# A helical minibinder against a Gilvimarinus response regulator

Target, a response regulator from Gilvimarinus (possibly a single domain of it): MMSKETILLVEDNADDAELALLSLKHISGDYHIQLVTDGEQALEYLYAQGRYASRPIEQKPALVLLDINLPHGNGLSVLQRMRASAEHHQTPVLILTTSDELTDLVQTRQLGANSYLQKTVDFRHFTSRLHQELNHWLARAS

Starting minibinder: DEEEEEEEEEEERREREEIKEIKQEIRELVWELMDDFDPEEVLEIAKEIKSAAENKNAYKEFKKFLERLLREARRERQ

Predicted structure:
Amino acid sequence: MMSKETILLVEDNADDAELALLSLKHISGDYHIQLVTDGEQALEYLYAQGRYASRPIEQKPALVLLDINLPHGNGLSVLQRMRASAEHHQTPVLILTTSDELTDLVQTRQLGANSYLQKTVDFRHFTSRLHQELNHWLARAS
Amino acid sequence: DEEEEEEEEEEERREREEIKEIKQEIRELVWELMDDFDPEEVLEIAKEIKSAAENKNAYKEFKKFLERLLREARRERQ
């Protein structure tokens, strides 16, 4: 019970969130998946503020799945805040995006993302890539 | 003839899917290159790929080029 680590999913689109949750089904017995729908909620959860002020320290995210295509364009600012803070400086961040532009990919790496997953590929490919990245980064985060 | 046109359309569809797959592999390689190269260098490579690669063979050659760069960088690091 207390040993379950949390994965924070930041996604405003309900259909994309549902697909991501389906892709994560294989680990939902081992991890708690917390969904938030914008950058403000993500920061509140990450730093136990606002609506998440009572979040126990044990539920601090071990990994963040971050859609950068959030309302108001604040997805990348979440990443920037995490990398500037001692608390989440090294927390793995996997970027989810619809962009296929290589320049966007370079920008996300420069800001400190650990991985970059394209949502526009088919579900099997997305799921396979997500599982590969989760296995890698969750082993390192523990 | 209608059968020949259907075959040409299927081949074009197949090639588009192959190009999509190669493009995804290129993105993954570009991501990995940033372990060994400055982001500005990688950005210039990315711009060159975008401007020059217009068919499956061009994308395959860029993929091979990136794979060689990554192997050489990793070998020198050891």

## The site

The binder's first two helices lay against a target helix carrying the hydrophobic Leu102, Leu105 and Val106, followed by Arg109 and Gln110. Binder Trp31 reached from Leu105 and Arg109 across to target residues Ala113 through Tyr116. Around this patch, the target's Asp100, Glu101, Gln118, His125 and Arg129 formed a polar rim. The binder has 78 residues, and every target residue mentioned here is numbered 100 or higher.

All structures were computed, and every outcome was inferred from them rather than measured. Each trial applied one or more substitutions to the current lead, the best design up to that point, and was judged against it.

## Around Arg109 and Gln110

Trial 1 made D35I in the binder's first helix, where Asp35 formed a salt bridge with target Arg109. Predicted binding was reduced, and the starting design remained the current lead. Ile35 only grazed the arginine. Binder Met34 gained contact with Leu105, but Trp31 lost its backbone hydrogen bond to Arg109 and Ile49 left Leu102. The carboxylate had probably both offset the arginine's charge and held it in position.

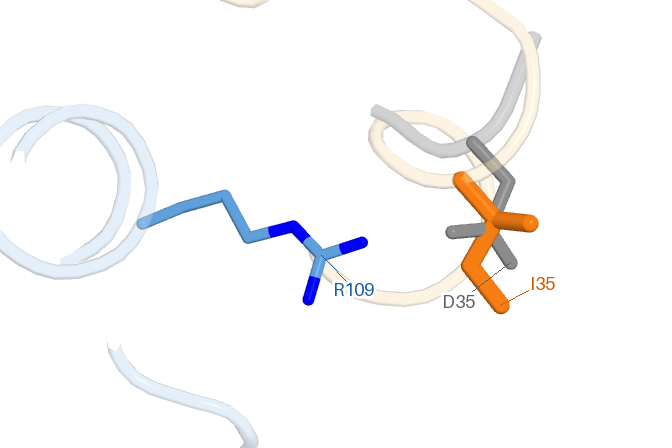
D35I beside target Arg109, with the old side chain in gray, the new one in orange and the target in blue. Here and below, any dashes link polar atoms that lie close in one sampled model; the text goes by what most predictions agree on, which may be fewer bonds.

Trial 2 combined I26V/M34W/A46F. Binder Ile26 had brushed target Leu102, Ala46 had rested against it, and Met34 had lain across Val106 and Arg109. Predicted binding was greatly reduced. The variant could not be placed reliably on the target. Two new aromatic rings may have overfilled the interface, although no substitution was tested alone.

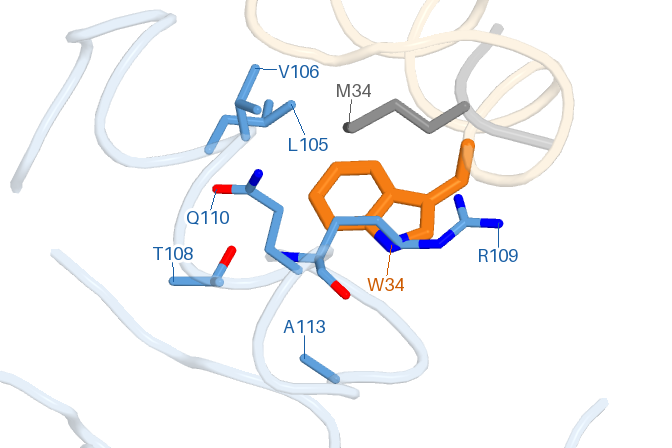
M34W, with the variant laid onto the earlier design's pose, among target Leu105, Val106, Thr108, Arg109, Gln110 and Ala113.

In trial 3, P39T replaced a proline in the binder's second helix that touched target Gln110. This improved predicted binding, and the variant became the current lead. Thr39 met the same glutamine, so the contacts did not explain the gain. Threonine does offer a hydroxyl and a less constrained backbone, either of which might suit this polar neighbour.

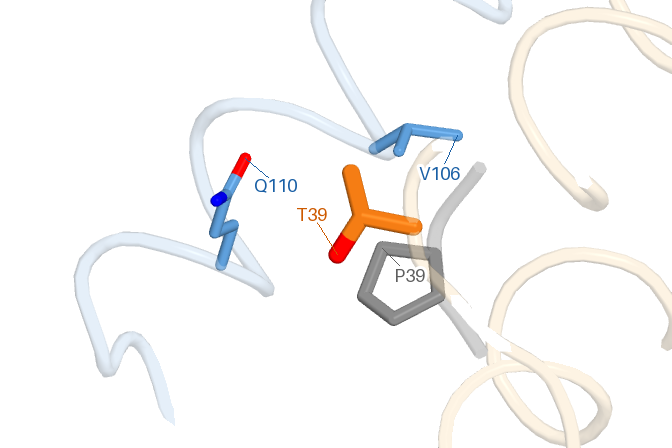
P39T with target Val106 and Gln110.

Trial 4 tested Q24E/M34V/T39A. Binder Gln24 had made glancing contact with target Gln118, His125 and Arg129, Met34 had spanned Val106, Arg109 and Gln110, and Thr39 had touched Gln110. The set reduced predicted binding and was dropped. Glu24 hydrogen-bonded to His125 and Ala39 still met Gln110, but Val34 reached only Arg109. Also gone were the Ile26 contact with Leu102, the Arg27 hydrogen bond to Gln118 and the Glu28 salt bridge with Arg129. The shorter side chains may have loosened the fit along the first helix.

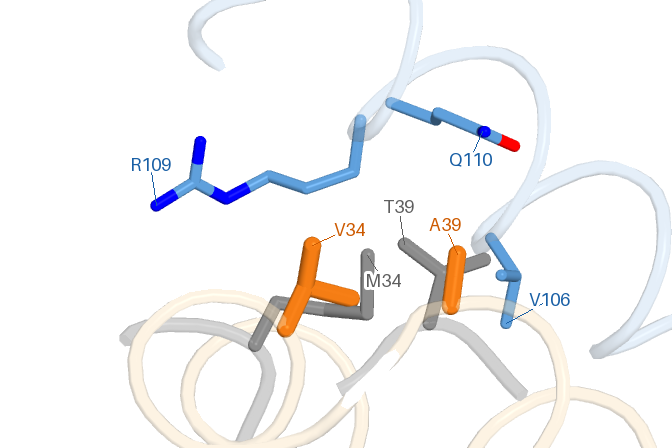
M34V/T39A with target Val106, Arg109 and Gln110.

## The polar rim and the central target helix

Trial 5 paired R27Q/E54K. Binder Arg27 had lain against target Leu102 and Leu105 while hydrogen-bonding to Gln118, whereas Glu54, in a loop, had no lasting target contact. Predicted binding was improved, and both substitutions were carried forward. Gln27 kept the arginine's contacts, Lys54 found no partner, and binder Lys23 gained a salt bridge with target Asp100. Removing a positive charge one turn from Lys23 may have helped that bridge form, but the two substitutions were not separated.

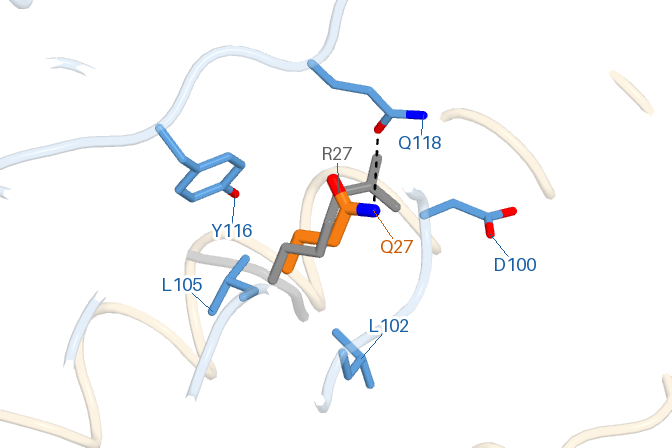
R27Q with target Asp100, Leu102, Leu105, Tyr116 and Gln118.

Trial 6, D35A/L43F, changed the aspartate paired with target Arg109 and a second-helix leucine that sat against Thr103 and Val106. The result was a large reduction in predicted binding. Phe43 met the same residues as the leucine, while Ala35 scarcely reached Arg109. The lost salt bridge was a likely cause, as in trial 1, though the bulkier ring could have added to the cost.

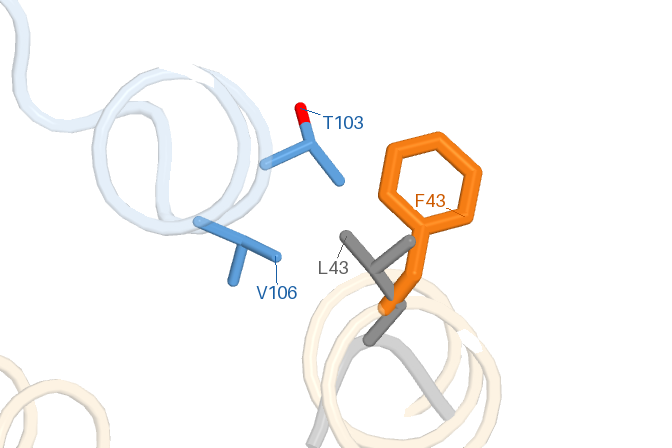
L43F with target Thr103 and Val106.

Trial 7 made F62A in the binder's third helix, where Phe62 had no persistent contact with the target. Predicted binding was essentially unchanged, and the current lead was retained. Ala62 also stayed clear of the target, which probably explains the indifference. The result did not show whether the binder would fold as stably without the ring.

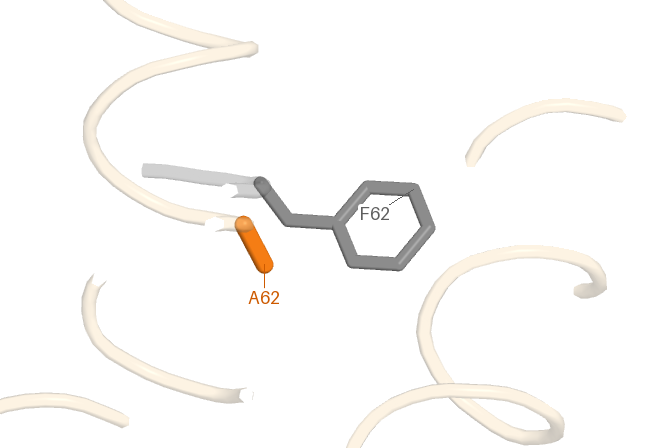
F62A, with no target residue near enough to be drawn.

In trial 8, E28K/D35L replaced two acids on the first helix, Glu28 and Asp35, which had formed salt bridges with target Arg129 and Arg109 respectively. Predicted binding was sharply reduced. Lys28 only skimmed Tyr116, Leu35 hardly met Arg109, and binder Gln27 lost its hydrogen bond to Gln118. Leaving both arginines without their partners, while adding a positive charge nearby, probably spoiled the electrostatic match.

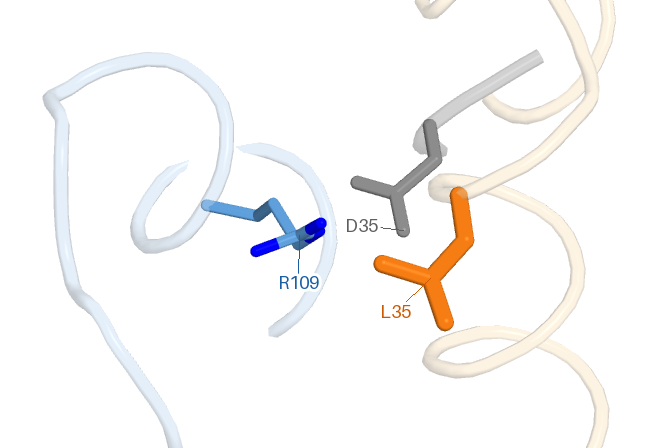
D35L with target Arg109.

Trial 9 tested D35W alone, again replacing the binder's acidic partner for target Arg109. It greatly reduced predicted binding. Trp35 did lie against the arginine, and binder Gln27 gained a hydrogen bond to the backbone of Asp100. Although aromatic rings can interact favorably with arginine, contact alone apparently could not stand in for the negative charge here.

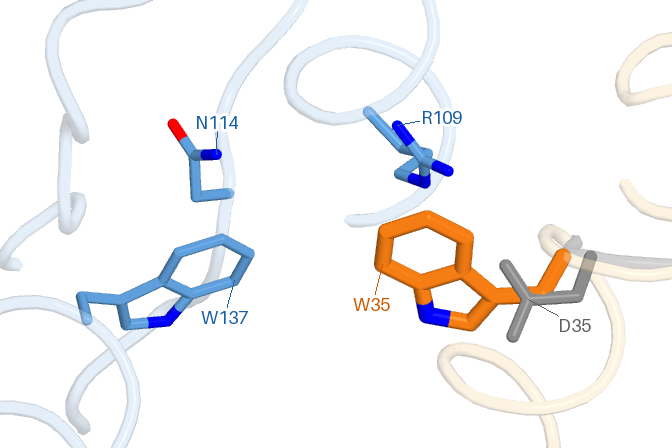
D35W with target Arg109, Asn114 and Trp137.

Trial 10 combined D1S/Q24E/L43M. Binder Asp1 had no regular target partner, Gln24 had lightly touched His125, and Leu43 had rested on Thr103 and Val106. With predicted binding improved, all three substitutions entered the current lead. Ser1 remained free, Glu24 settled against His125 with a hydrogen bond, and Met43 kept the leucine's contacts while binder Ala46 gained one with Thr103. The new hydrogen bond and a closer fit around the flexible methionine were both plausible contributors. Q24E had made the same bond in trial 4, suggesting that the loss there came from the accompanying substitutions.

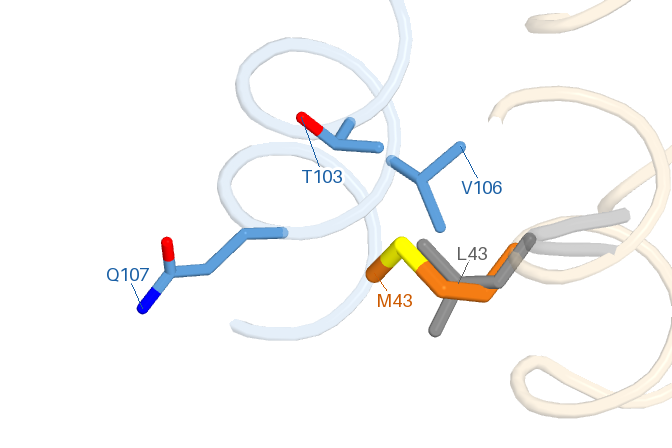
L43M with target Thr103, Val106 and Gln107.

## The Val106 patch and Gln118

Trial 11, M34Y/M43E, exchanged two binder methionines. Met34 had covered target Val106, Arg109 and Gln110, and Met43 had covered Thr103 and Val106. Predicted binding was greatly reduced, and no dependable arrangement of the complex emerged. A rigid ring at position 34 may have fitted poorly, and a carboxylate at 43 would be costly to bury against a valine. Either could have been responsible.

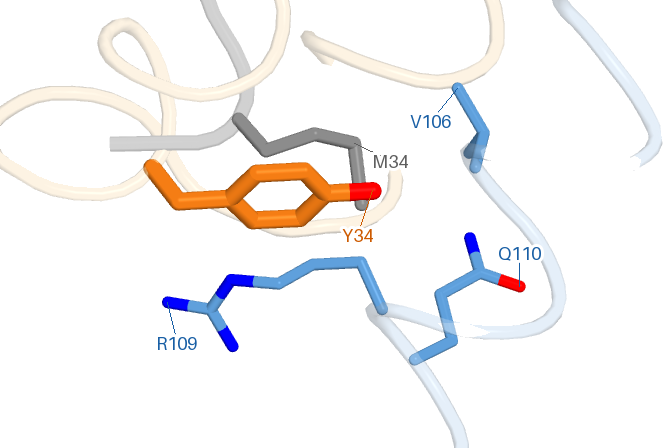
M34Y with target Val106, Arg109 and Gln110.

Trial 12 made K20Q/E21R/M34V. Binder Lys20 and Glu21 had not consistently engaged the target, while Met34 had spanned Val106, Arg109 and Gln110. Predicted binding stayed about the same, so the set was not adopted. Val34 again reached only Arg109. However, Gln20 hydrogen-bonded to target Gln118 and touched Thr120, and Arg21 formed a salt bridge with Asp122 and leaned on His125. Binder Glu24, Val42 and Lys50 also gained packing against Arg129, Val106 and Glu101 respectively. These additions may have compensated for the shorter side chain at 34.

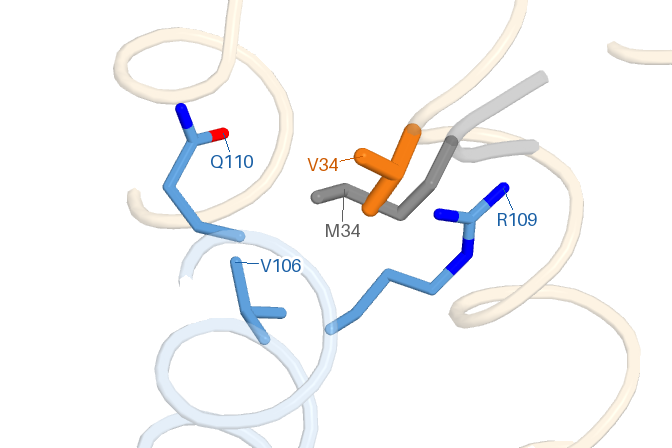
M34V with target Val106, Arg109 and Gln110.

In trial 13, Q27L/D35G replaced the glutamine that touched target Leu102 and Leu105 and hydrogen-bonded to Gln118, together with the aspartate paired with Arg109. A large reduction in predicted binding followed, with the binder's position too uncertain to assign contacts. Neither new residue could reproduce its predecessor's polar interaction, and glycine might also have weakened the first helix.

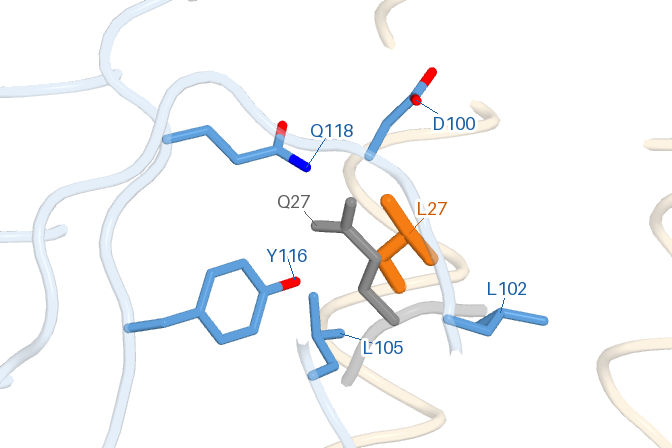
Q27L with target Asp100, Leu102, Leu105, Tyr116 and Gln118.

Trial 14 paired M34V/L70F. Binder Met34 had stretched over target Val106, Arg109 and Gln110, and Leu70, in the third helix, had no sustained target contact. Predicted binding was reduced. Phe70 stayed off the interface, and Val34 kept only Arg109. Binder Val42 and Lys50 gained packing as in trial 12, but Gln27 lost its hydrogen bond to Gln118. Valine's short reach was the likeliest cause, this time without help from positions 20 and 21, although an indirect effect of Phe70 remained possible.

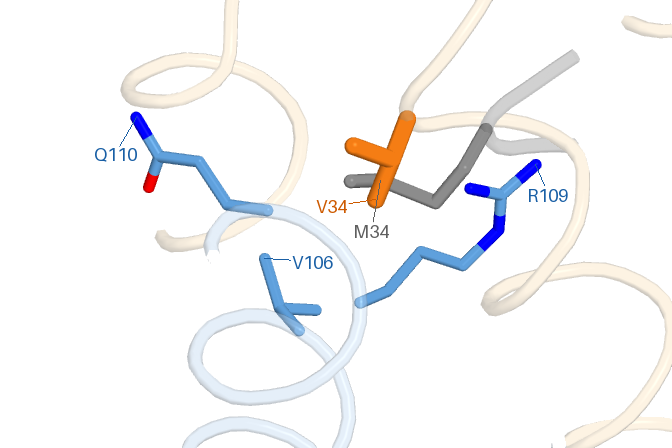
M34V beside target Val106, Arg109 and Gln110.

Trial 15 tested E24A/Q27R/V42R. Binder Glu24 had hydrogen-bonded to target His125, Gln27 had engaged Leu102, Leu105 and Gln118, and Val42 had just reached Val106. Together they reduced predicted binding severely and left no trustworthy model of the complex. Arg27 had been accommodated in the starting design, so the stronger suspects were the lost His125 bond and a large charged side chain beside the hydrophobic Val106.

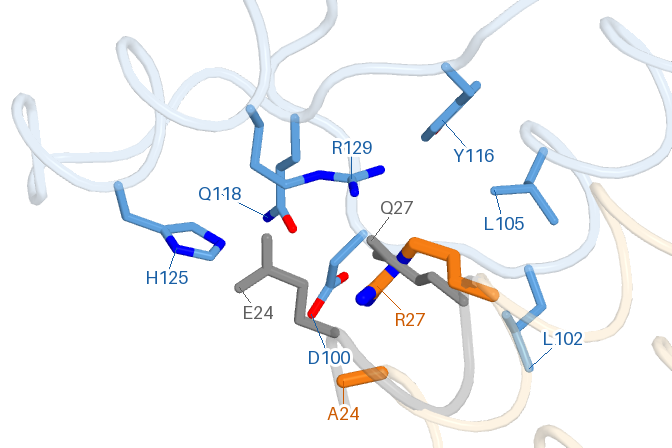
E24A/Q27R with target Asp100, Leu102, Leu105, Tyr116, Gln118, His125 and Arg129.

## The periphery and the face over Leu102

Trial 16, E2L/E21R, changed two glutamates in the binder's first helix, neither in steady contact with the target. Predicted binding was effectively unchanged, and neither substitution was kept. Both new side chains also lacked a lasting partner. Arg21 did not repeat its salt bridge with target Asp122, so that interaction may have depended on the other substitutions in trial 12.

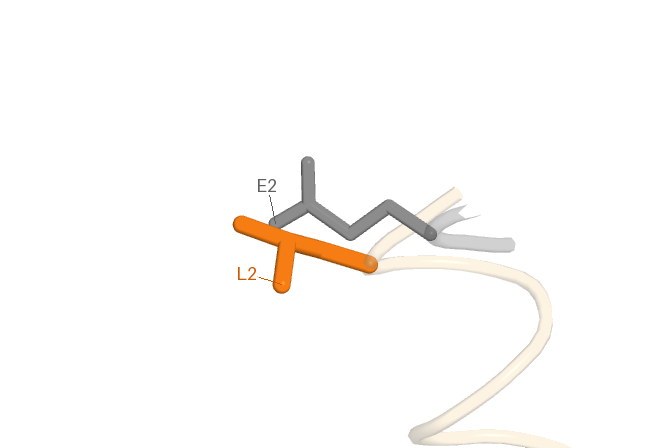
E2L, with no target residue close enough to be drawn.

In trial 17, K56A shortened a lysine in the binder's third helix that had no stable target contact. This left predicted binding about level, and the current lead stood. Ala56 did not engage the target either, so the charge at this position probably mattered little to the interface.

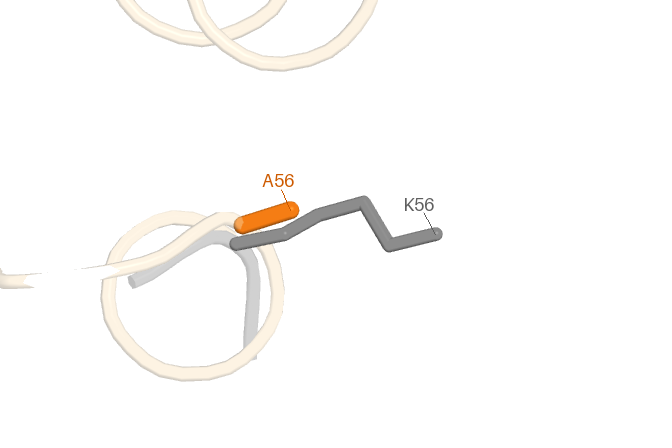
K56A, with no target residue within drawing distance.

Trial 18 made M34Q/V42A. Binder Met34 had lain over target Val106, Arg109 and Gln110, and Val42 had brushed Val106. Predicted binding was greatly reduced. Gln34 made a backbone hydrogen bond to Arg109 in place of the methionine's packing, and Ala42 sat against Val106. Binder Gln27 and Val30 both left Leu102. Gln27 traded its Gln118 hydrogen bond for one to the backbone of Tyr116, and Val30 picked up Arg109. The pattern suggested that the first helix had shifted after the binder lost hydrophobic bulk around Val106.

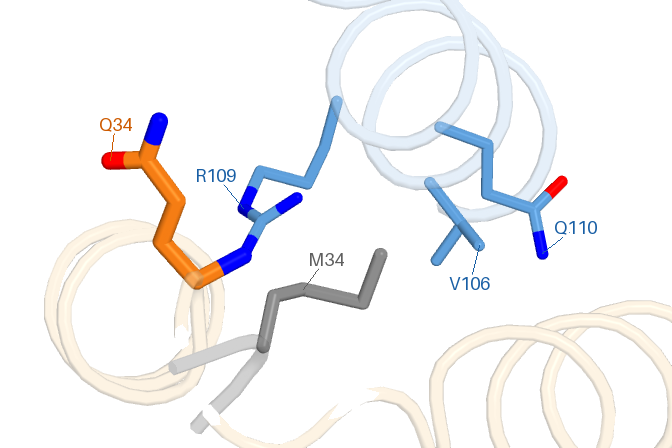
M34Q with target Val106, Arg109 and Gln110.

Trial 19 tested A46W in the binder's second helix, where Ala46 nestled against target Leu102 and Thr103. The substitution greatly reduced predicted binding, and the binder could no longer be positioned with confidence. An alanine in direct contact implies a close approach between the helices, which probably left no room for an indole ring.

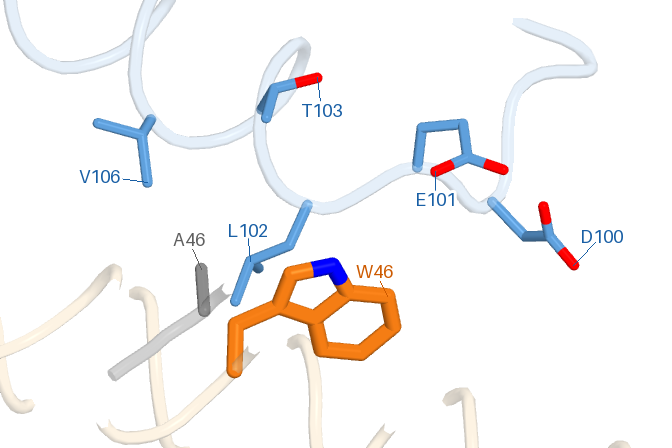
A46W with target Asp100, Glu101, Leu102, Thr103 and Val106.

## The whole interface

The best design was the one from trial 10, carrying D1S/Q24E/R27Q/P39T/L43M/E54K. Its predicted binding was greatly improved over the start, and its interface was modelled with confidence.

Final sequence: SEEEEEEEEEEERREREEIKEIKEEIQELVWELMDDFDTEEVMEIAKEIKSAAKNKNAYKEFKKFLERLLREARRERQ

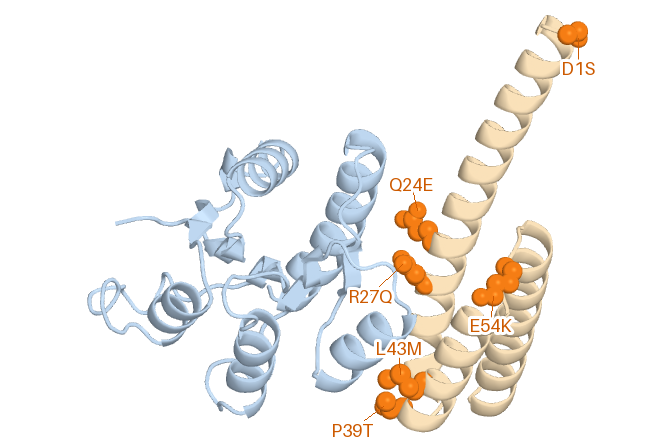
The final complex, with the target in pale blue, the binder in pale orange and the side chains that differ from the start as orange spheres.

The predictions favor a closely fitted hydrophobic face over target Leu102, Leu105 and Val106. In the final model, binder Ile26, Val30, Met34, Met43, Ala46 and Ile49 supplied it, alongside the far-reaching Trp31. Val30, Trp31 and Ile49 were never varied, so their importance rests on contacts alone. Position 34 appears to suit a long, flexible, nonpolar side chain, position 43 methionine or leucine, and position 46 a small residue.

Around that face, the clearest preference is for an acid at binder position 35, opposite target Arg109, since every variant lacking Asp35 had reduced predicted binding. The predictions also favor Thr39, which hydrogen-bonded to Gln110 in the final model. Gln27 facing Gln118 and Glu24 facing His125 belong to the favored pattern too, though both arrived with other substitutions. Binder Lys23 and Lys50 completed the rim by pairing with target Asp100 and Glu101.

The substitutions tested away from the interface generally did little. The predictions argue against removing the acid at binder position 35 or placing a large ring at 46. Less directly, from combined substitutions, they argue against short, polar or aromatic replacements for Met34, and against charged side chains at 42 and 43, next to the target's Val106.